# Substitutions in a minibinder against a DinB-like protein

The target was a bacterial DinB-like domain-containing protein.

Target sequence: MATTTGAQLAHGIRQDIQELKKVCAGLDESIASSAPAGRWSPKEILSHLLGPEGSRLLPILTVFLDQDTPRIDIEAENPFFSENRARMSFAQLISEVEREYGRMAEFAAGLSREQLDRKARIPMLKDTPFGEYPTLEVWIGLLGGSEQSHLHFHTGQMREIMGELGVPPR

Starting binder sequence: MTKEELLDKLEKGTYNETVKVLKDYQEEVREAMEPKEAIKLAKEILKEVKKMGKPAKESIIPFMMQPIMAEYFIAELEAEL

Structure prediction before any mutation:
Amino acid sequence: MATTTGAQLAHGIRQDIQELKKVCAGLDESIASSAPAGRWSPKEILSHLLGPEGSRLLPILTVFLDQDTPRIDIEAENPFFSENRARMSFAQLISEVEREYGRMAEFAAGLSREQLDRKARIPMLKDTPFGEYPTLEVWIGLLGGSEQSHLHFHTGQMREIMGELGVPPR
Amino acid sequence: MTKEELLDKLEKGTYNETVKVLKDYQEEVREAMEPKEAIKLAKEILKEVKKMGKPAKESIIPFMMQPIMAEYFIAELEAEL
């Protein structure tokens, strides 16, 4: 089976970043802070993409190289929307997402086949098609660059939420 | 299990519960019907889980993975045609 290169993974993440930015461009701050009933606001979606407050995203990738089959536990259902993130503007949150995922793309671009083949134990993937022991290649693809990626999924969510808030699709 | 029972479990369960129950249901469907019929049912389920895949402020349900699992299942079935 043909496998993806680090450069291809990086390209895919960067394309997803640009699509998210396009969807988010020019959104009014009051709308960005609004949520449909029982739903997340645009800012909460971006906050979720950033993960837990105080954590950086890149170490979740670099640990594949630092340890043999490290255990990675992920909290999937939390917006992590702190008071600090609520005080940030929508544009500031977009910039943080671009910066964090851009660093992951840069990291991916430099990876060798041997590094991409390294595995981690990610229990939350056990009953999914990816299995409990994904390679770094698979894990990066779940973050960005594929139709099933975290960035792609939440960009679609952003479009839908914005539509429910009355913003024309872009 | 019926489609309605599945969707109720997917809406109400934790991440691990919903991933497991969806996996088990997909295996049951694959064994119970021809690929063409399974694809029709799987597409109906994909449509419904995409509606659920919108996280609520008070929900811990992991909506990203359910659509992914449904899309993979459909692709696997389509490859058998």
């Amino acid at each position: 089976m043909a496998t993806t290169t680090g450069a291809q993974l990086a390209h895919g993440i960067r394309q997803d970043i640009q699509e998210l930015k396009k969807v988010c461009a020019g959104l009014d701050e009051s709308i960005a802070s609004s949520a449909p009933a029982g739903r997340w606001s645009p800012k909460e979606i971006l906050s979720h993409l950033l993960g837990p407050e105080g954590s950086r995203l890149l170490p979740i990738l670099t640990v594949f190289l630092d340890q043999d089959t490290p255990r990675i536990d992920i909290e999937a259902e939390n917006p992590f929307f702190s008071e600090n993130r609520a005080r940030m503007s929508f544009a500031q949150l977009i910039s943080e997402v671009e910066r964090e995922y851009g660093r992951m793309a840069e990291f991916a671009a430099g990876l060798s086949r041997e590094q991409l083949d390294r595995k981690a134990r990610i229990p939350m993937l056990k009953d999914t098609p990816f299995g409990e022991y994904p390679t770094l290649e698979v894990w990066i693809g779940l973050l960005g660059g594929s139709e099933q990626s975290h960035l792609h999924f939440h960009t679609g969510q952003m479009r839908e939420i914005m539509g429910e808030l009355g913003v024309p699709p872009r | 299990m019926t489609k309605e029972e599945l969707l109720d479990k997917l809406e109400k369960g934790t991440y691990n519960e919903t991933v497991k129950v969806l996996k088990d249901y997909q295996e049951e469907v694959r064994e119970a019907m021809e690929p063409k019929e399974a694809i029709k049912l799987a597409k109906e389920i994909l449509k419904e889980v995409k509606k659920m895949g919108k996280p609520a402020k008070e929900s811990i349900i992991p909506f990203m993975m359910q659509p992914i699992m449904a899309e993979y299942f459909i692709a696997e079935l389509e490859a058998e045609l």

All structures and binding outcomes here were computed, not measured.

## 1. p.Ile61Glu

Predicted affinity rose with p.Ile61Glu, and this variant became the incumbent, the design to beat. In binder helix 4, isoleucine had only grazed target Glu77. Glutamate hydrogen-bonded to target His48 and His150 and rested against His48 and Ala76. Its carboxylate probably suited the histidines because it can accept hydrogen bonds, which a hydrocarbon cannot.

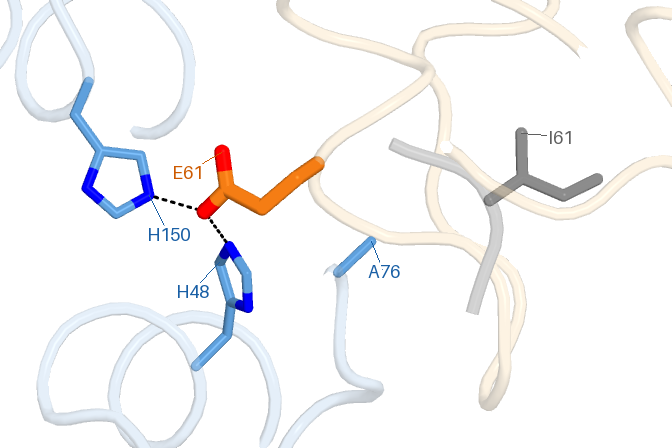
The p.Ile61Glu site, with the old side chain gray, the new one orange, and target His48, Ala76 and His150 blue. Dashes in these pictures mark polar contacts in a single prediction; only those that persist from model to model count as bonds in the text.

## 2. p.Met64Thr

The calculation strongly disfavored p.Met64Thr. Methionine in helix 4 had lain against target His150 and Phe153. The variant could not be placed reliably, so its contacts were unknown, but short, polar threonine plausibly lacked the reach to cover those rings.

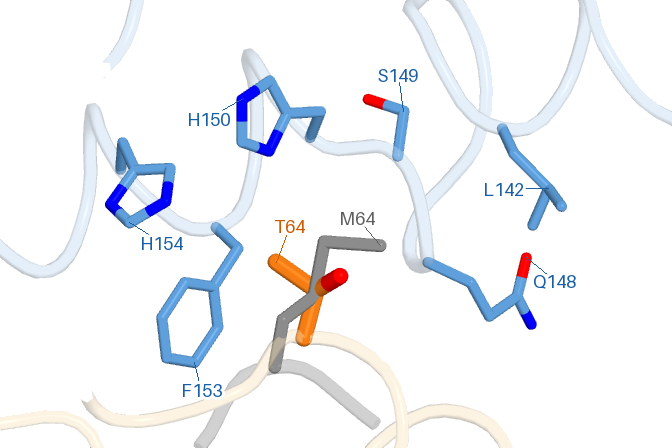
Substitution p.Met64Thr near target His150, Phe153 and His154.

## 3. p.Glu58Gly/p.Pro67Ile

The pair p.Glu58Gly/p.Pro67Ile scored far above the incumbent and was carried forward. In the binder loop before helix 4, Glu58 had brushed target Asn78, whereas glycine formed a backbone-to-backbone hydrogen bond with target Gly38. Nearby, binder Lys54 and Ala56 gained backbone hydrogen bonds to target Arg39, and binder Ser59 settled against target Trp40.

In helix 4, Ile67 packed against target Phe153, which proline had scarcely reached. Glycine may have freed the loop to fit while isoleucine added nonpolar contact, but neither was tested alone.

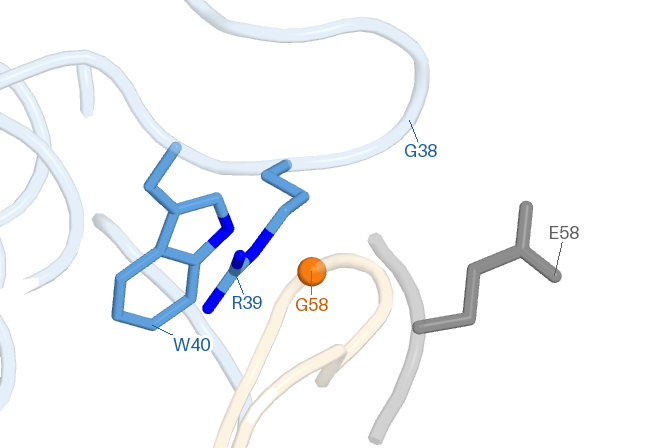
Substitution p.Glu58Gly with target Gly38, Arg39 and Trp40.

## 4. p.Glu61Tyr

With p.Glu61Tyr, predicted affinity fell sharply. The incumbent's glutamate hydrogen-bonded to target His48, His150 and His154, while tyrosine merely leaned on Ala76 and His150. Binder Tyr15 also lost packing against target Ala76 and Glu77. A bulky ring appeared to be a poor replacement for a carboxylate among these histidines.

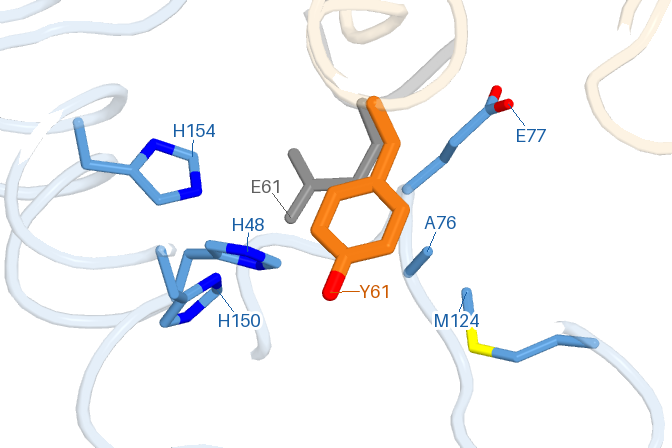
Target His48, His150 and His154 around p.Glu61Tyr.

## 5. p.Ser59Val

The loop substitution p.Ser59Val was predicted to be deleterious. Both side chains contacted target Trp40 and Glu77, although binder Tyr15 lost its packing against target Ala76. Branched valine may have fitted the loop less comfortably, but the contacts gave no clear explanation.

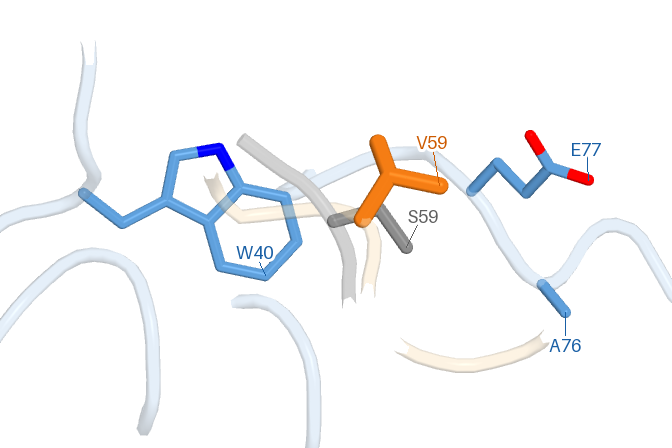
Substitution p.Ser59Val beside target Trp40, Ala76 and Glu77.

## 6. p.Gly58Leu

By the model, p.Gly58Leu made the design less likely to bind. Leucine kept the backbone bond to target Gly38, packed against that residue and added a backbone hydrogen bond to target Trp40. However, binder Ala56 lost its bond to target Arg39, suggesting that a side chain here disturbed the neighboring loop.

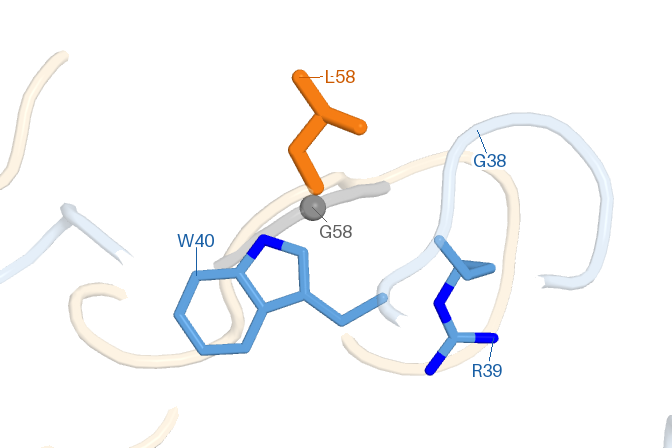
Target Gly38, Arg39 and Trp40 beside p.Gly58Leu.

## 7. p.Ile60Tyr/p.Met64Leu

The helix 4 variant p.Ile60Tyr/p.Met64Leu scored below the incumbent. Binder position 60 kept target Gln157 but exchanged His154 for Phe153. Binder Leu64 retained target His150 and Phe153 while losing methionine's contact with His154. Uncovering that histidine may have mattered, though the substitutions' effects could not be separated.

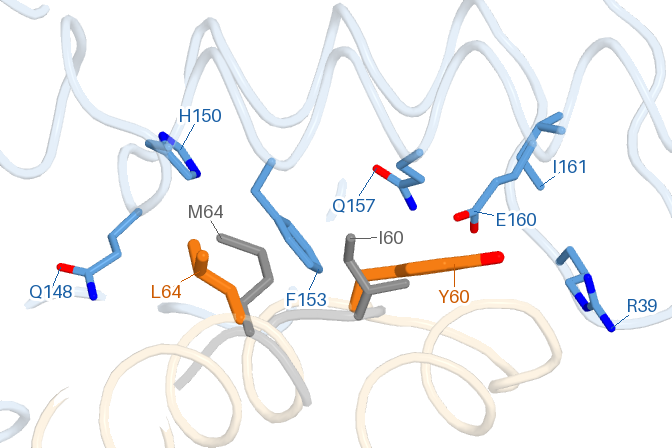
The pair p.Ile60Tyr/p.Met64Leu with target His150, Phe153 and Gln157.

## 8. p.Lys57Glu

The charge reversal p.Lys57Glu was disfavored by the calculation. In the loop, lysine had skimmed target Gly38 and Arg39, and glutamate skimmed only Gly38. Backbone hydrogen bonds from binder Lys54 and Ala56 to target Arg39 gave way to a bond from binder Pro55, so the cost was possibly indirect, arising from a shifted loop.

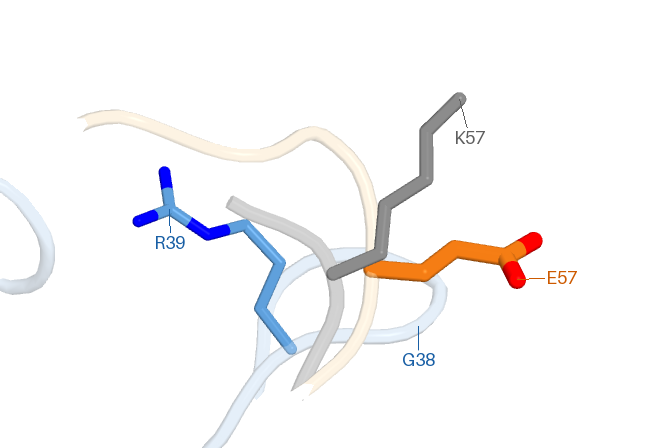
Substitution p.Lys57Glu near target Gly38 and Arg39.

## 9. p.Pro55Lys

Predicted to be beneficial, p.Pro55Lys became part of the incumbent. Proline and lysine both made only glancing contact with target Arg39, so the contacts did not explain the gain. Removing proline's backbone constraint may have eased the end of binder helix 3.

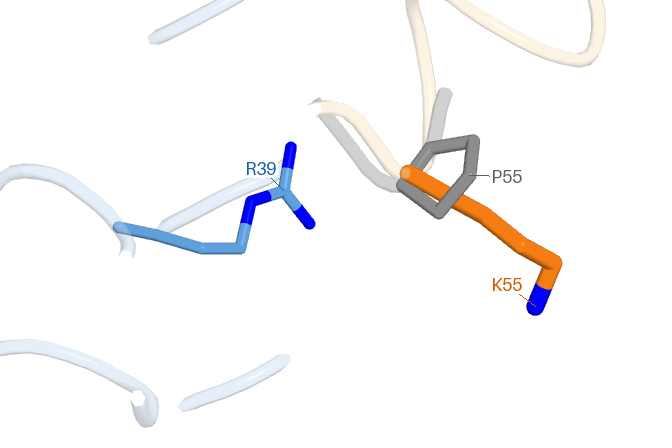
Target Arg39 next to p.Pro55Lys.

## 10. p.Ile60His

Predicted affinity fell with p.Ile60His. Isoleucine had packed against target His154 and Gln157. The new histidine lay against target Phe153 and Gln157 and hydrogen-bonded to Arg39 and Gln157. Those bonds apparently did not make up for leaving His154, perhaps because polar groups must shed water to form them.

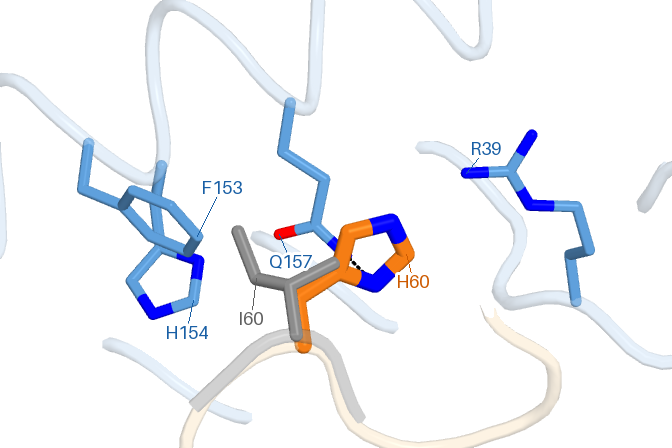
Substitution p.Ile60His with target Arg39, Phe153, His154 and Gln157.

## 11. p.Lys20Asn

In helix 2, p.Lys20Asn was predicted to be neutral and was not kept. Either residue hardly reached target Asp127. Binder Lys23 lost its salt bridge to that aspartate, which suggested that the pairing contributed little.

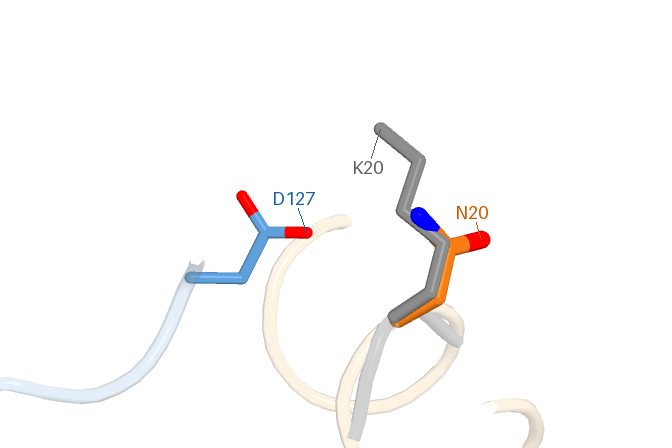
Target Asp127 near p.Lys20Asn.

## 12. p.Lys54Arg/p.Met64Ser

The model rated p.Lys54Arg/p.Met64Ser much less likely to bind. In helix 3, Arg54 formed a salt bridge with target Glu160 but lost the backbone bond to target Arg39. Binder Ser64 kept target Phe153 and lost His150. Bonds from binder Tyr15 to target Glu77 and binder Ala56 to target Arg39 also disappeared. Shortening position 64 echoed the threonine result, although arginine could have shared the cost.

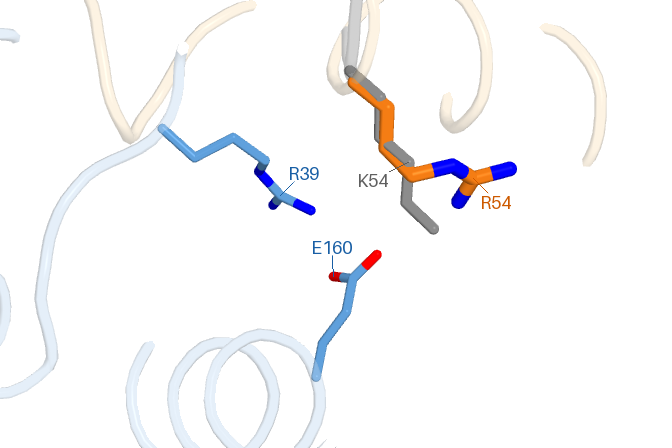
Substitution p.Lys54Arg with target Arg39 and Glu160.

## 13. p.Ala56Asp/p.Ser59Asp

The loop variant p.Ala56Asp/p.Ser59Asp scored far below the incumbent. Binder Asp56 preserved the backbone bond to target Arg39. Binder Asp59 hydrogen-bonded to the backbone of target Glu77 but brought negative charge close to that acidic residue. Binder Gly58 lost its bond to target Gly38, and binder Met64 left target His150. Repulsion was a plausible contributor, though neither substitution was isolated.

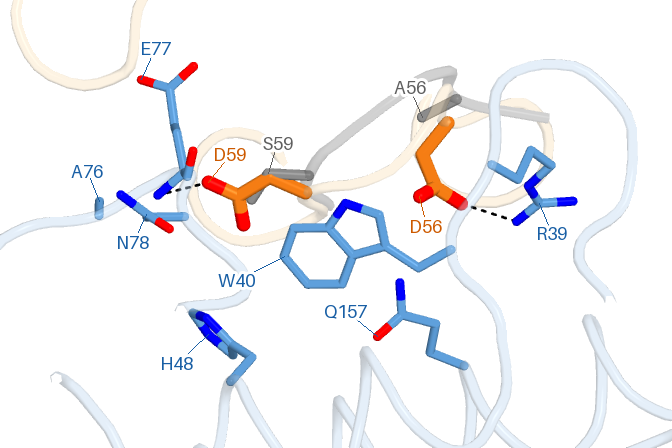
The pair p.Ala56Asp/p.Ser59Asp near target Arg39, Trp40 and Glu77.

## 14. p.Lys54Ala

Predicted affinity was essentially unchanged by p.Lys54Ala, and the incumbent stayed. Alanine gave up lysine's packing against target Glu160 but maintained the backbone hydrogen bond to target Arg39. The main chain therefore seemed more important here than the side chain.

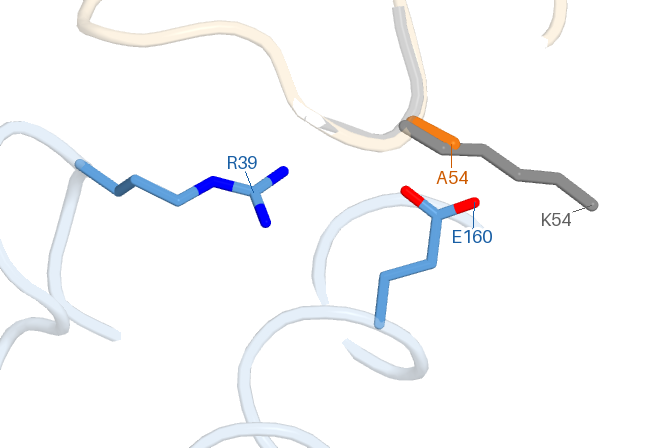
Target Arg39 and Glu160 beside p.Lys54Ala.

## 15. p.Tyr15Phe

The helix 2 substitution p.Tyr15Phe scored about level with the incumbent and was set aside. Removing the hydroxyl eliminated a hydrogen bond to the backbone of target Met124. Packing against target Ala76, Glu77 and Met124 survived, as did the backbone bond to Glu77, so the hydroxyl appeared dispensable.

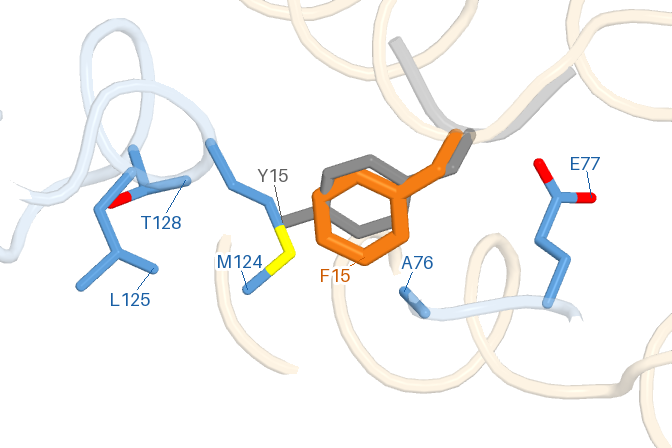
Substitution p.Tyr15Phe with target Ala76, Glu77 and Met124.

## 16. p.Lys57Met/p.Ile60Val

Together, p.Lys57Met/p.Ile60Val were predicted to be deleterious. Methionine stayed against target Gly38 but lacked the hydrogen bond that the incumbent's lysine made to the backbone of target Ala37. Valine traded target His154 for Phe153, which binder Ile67 and Ile68 no longer packed against. Either substitution, or both, could have been responsible.

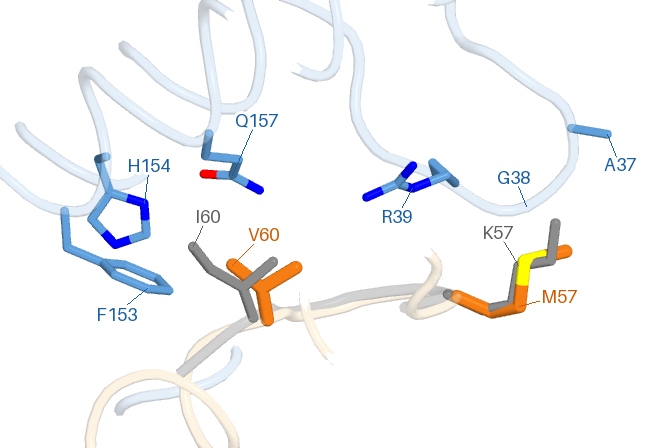
The pair p.Lys57Met/p.Ile60Val with target Ala37, Gly38, Phe153 and His154.

## 17. p.Ile60Leu

The calculation found p.Ile60Leu neutral, so isoleucine remained. Leucine preserved packing against target His154 and Gln157 and added Phe153. Unlike tyrosine, histidine and valine, it still reached His154, consistent with a preference for an aliphatic side chain of this size.

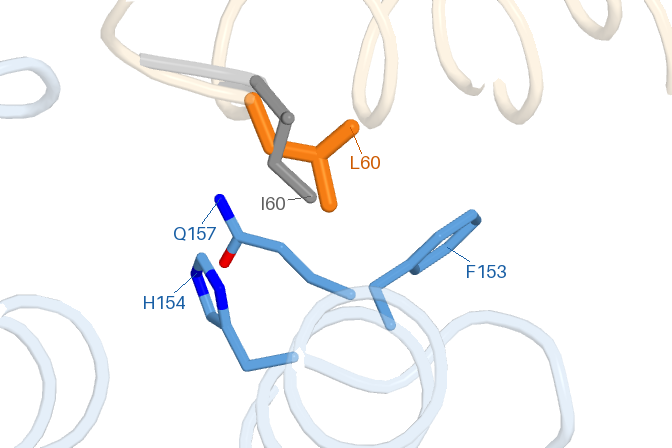
Target Phe153, His154 and Gln157 around p.Ile60Leu.

## The final design and what the predictions favored

The best design carried p.Pro55Lys/p.Glu58Gly/p.Ile61Glu/p.Pro67Ile. It scored far above the start, with a confidently predicted interface.

Final binder sequence: MTKEELLDKLEKGTYNETVKVLKDYQEEVREAMEPKEAIKLAKEILKEVKKMGKKAKGSIEPFMMQIIMAEYFIAELEAEL

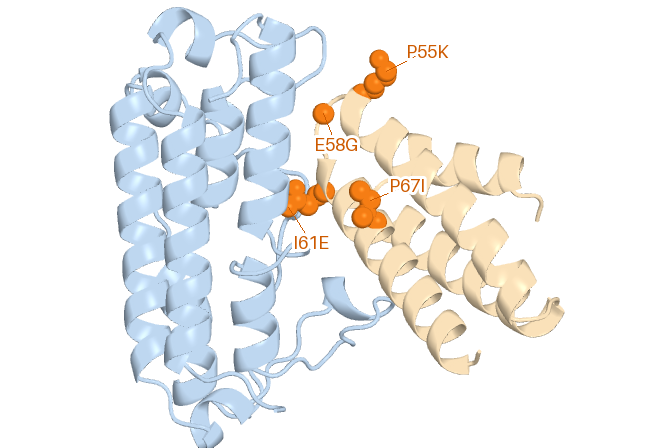
The final complex, with the target pale blue, the binder pale orange and the substituted side chains as orange spheres.

In binder helix 4, the predictions favored glutamate at 61, hydrogen-bonded to target His48, His150 and His154, with nonpolar side chains around it. These were isoleucine or leucine at 60 against target His154 and Gln157, and methionine at 64 across target His150 and Phe153. Isoleucine at 67 also met Phe153, though it was only tested together with Gly58.

In the binder loop and its approach, they favored Lys55, Lys57, Gly58 and Ser59, in a conformation offering backbone hydrogen bonds to target Gly38 and Arg39. Binder position 15 accepted tyrosine or phenylalanine, and the lysines at 20 and 54 appeared replaceable.

The calculations argued most strongly against tyrosine at binder position 61, a short polar residue at 64, and paired aspartates at 56 and 59. Added hydrogen bonds or salt bridges did not raise predicted affinity when the loop's bonds or the packing around the target's histidines were lost.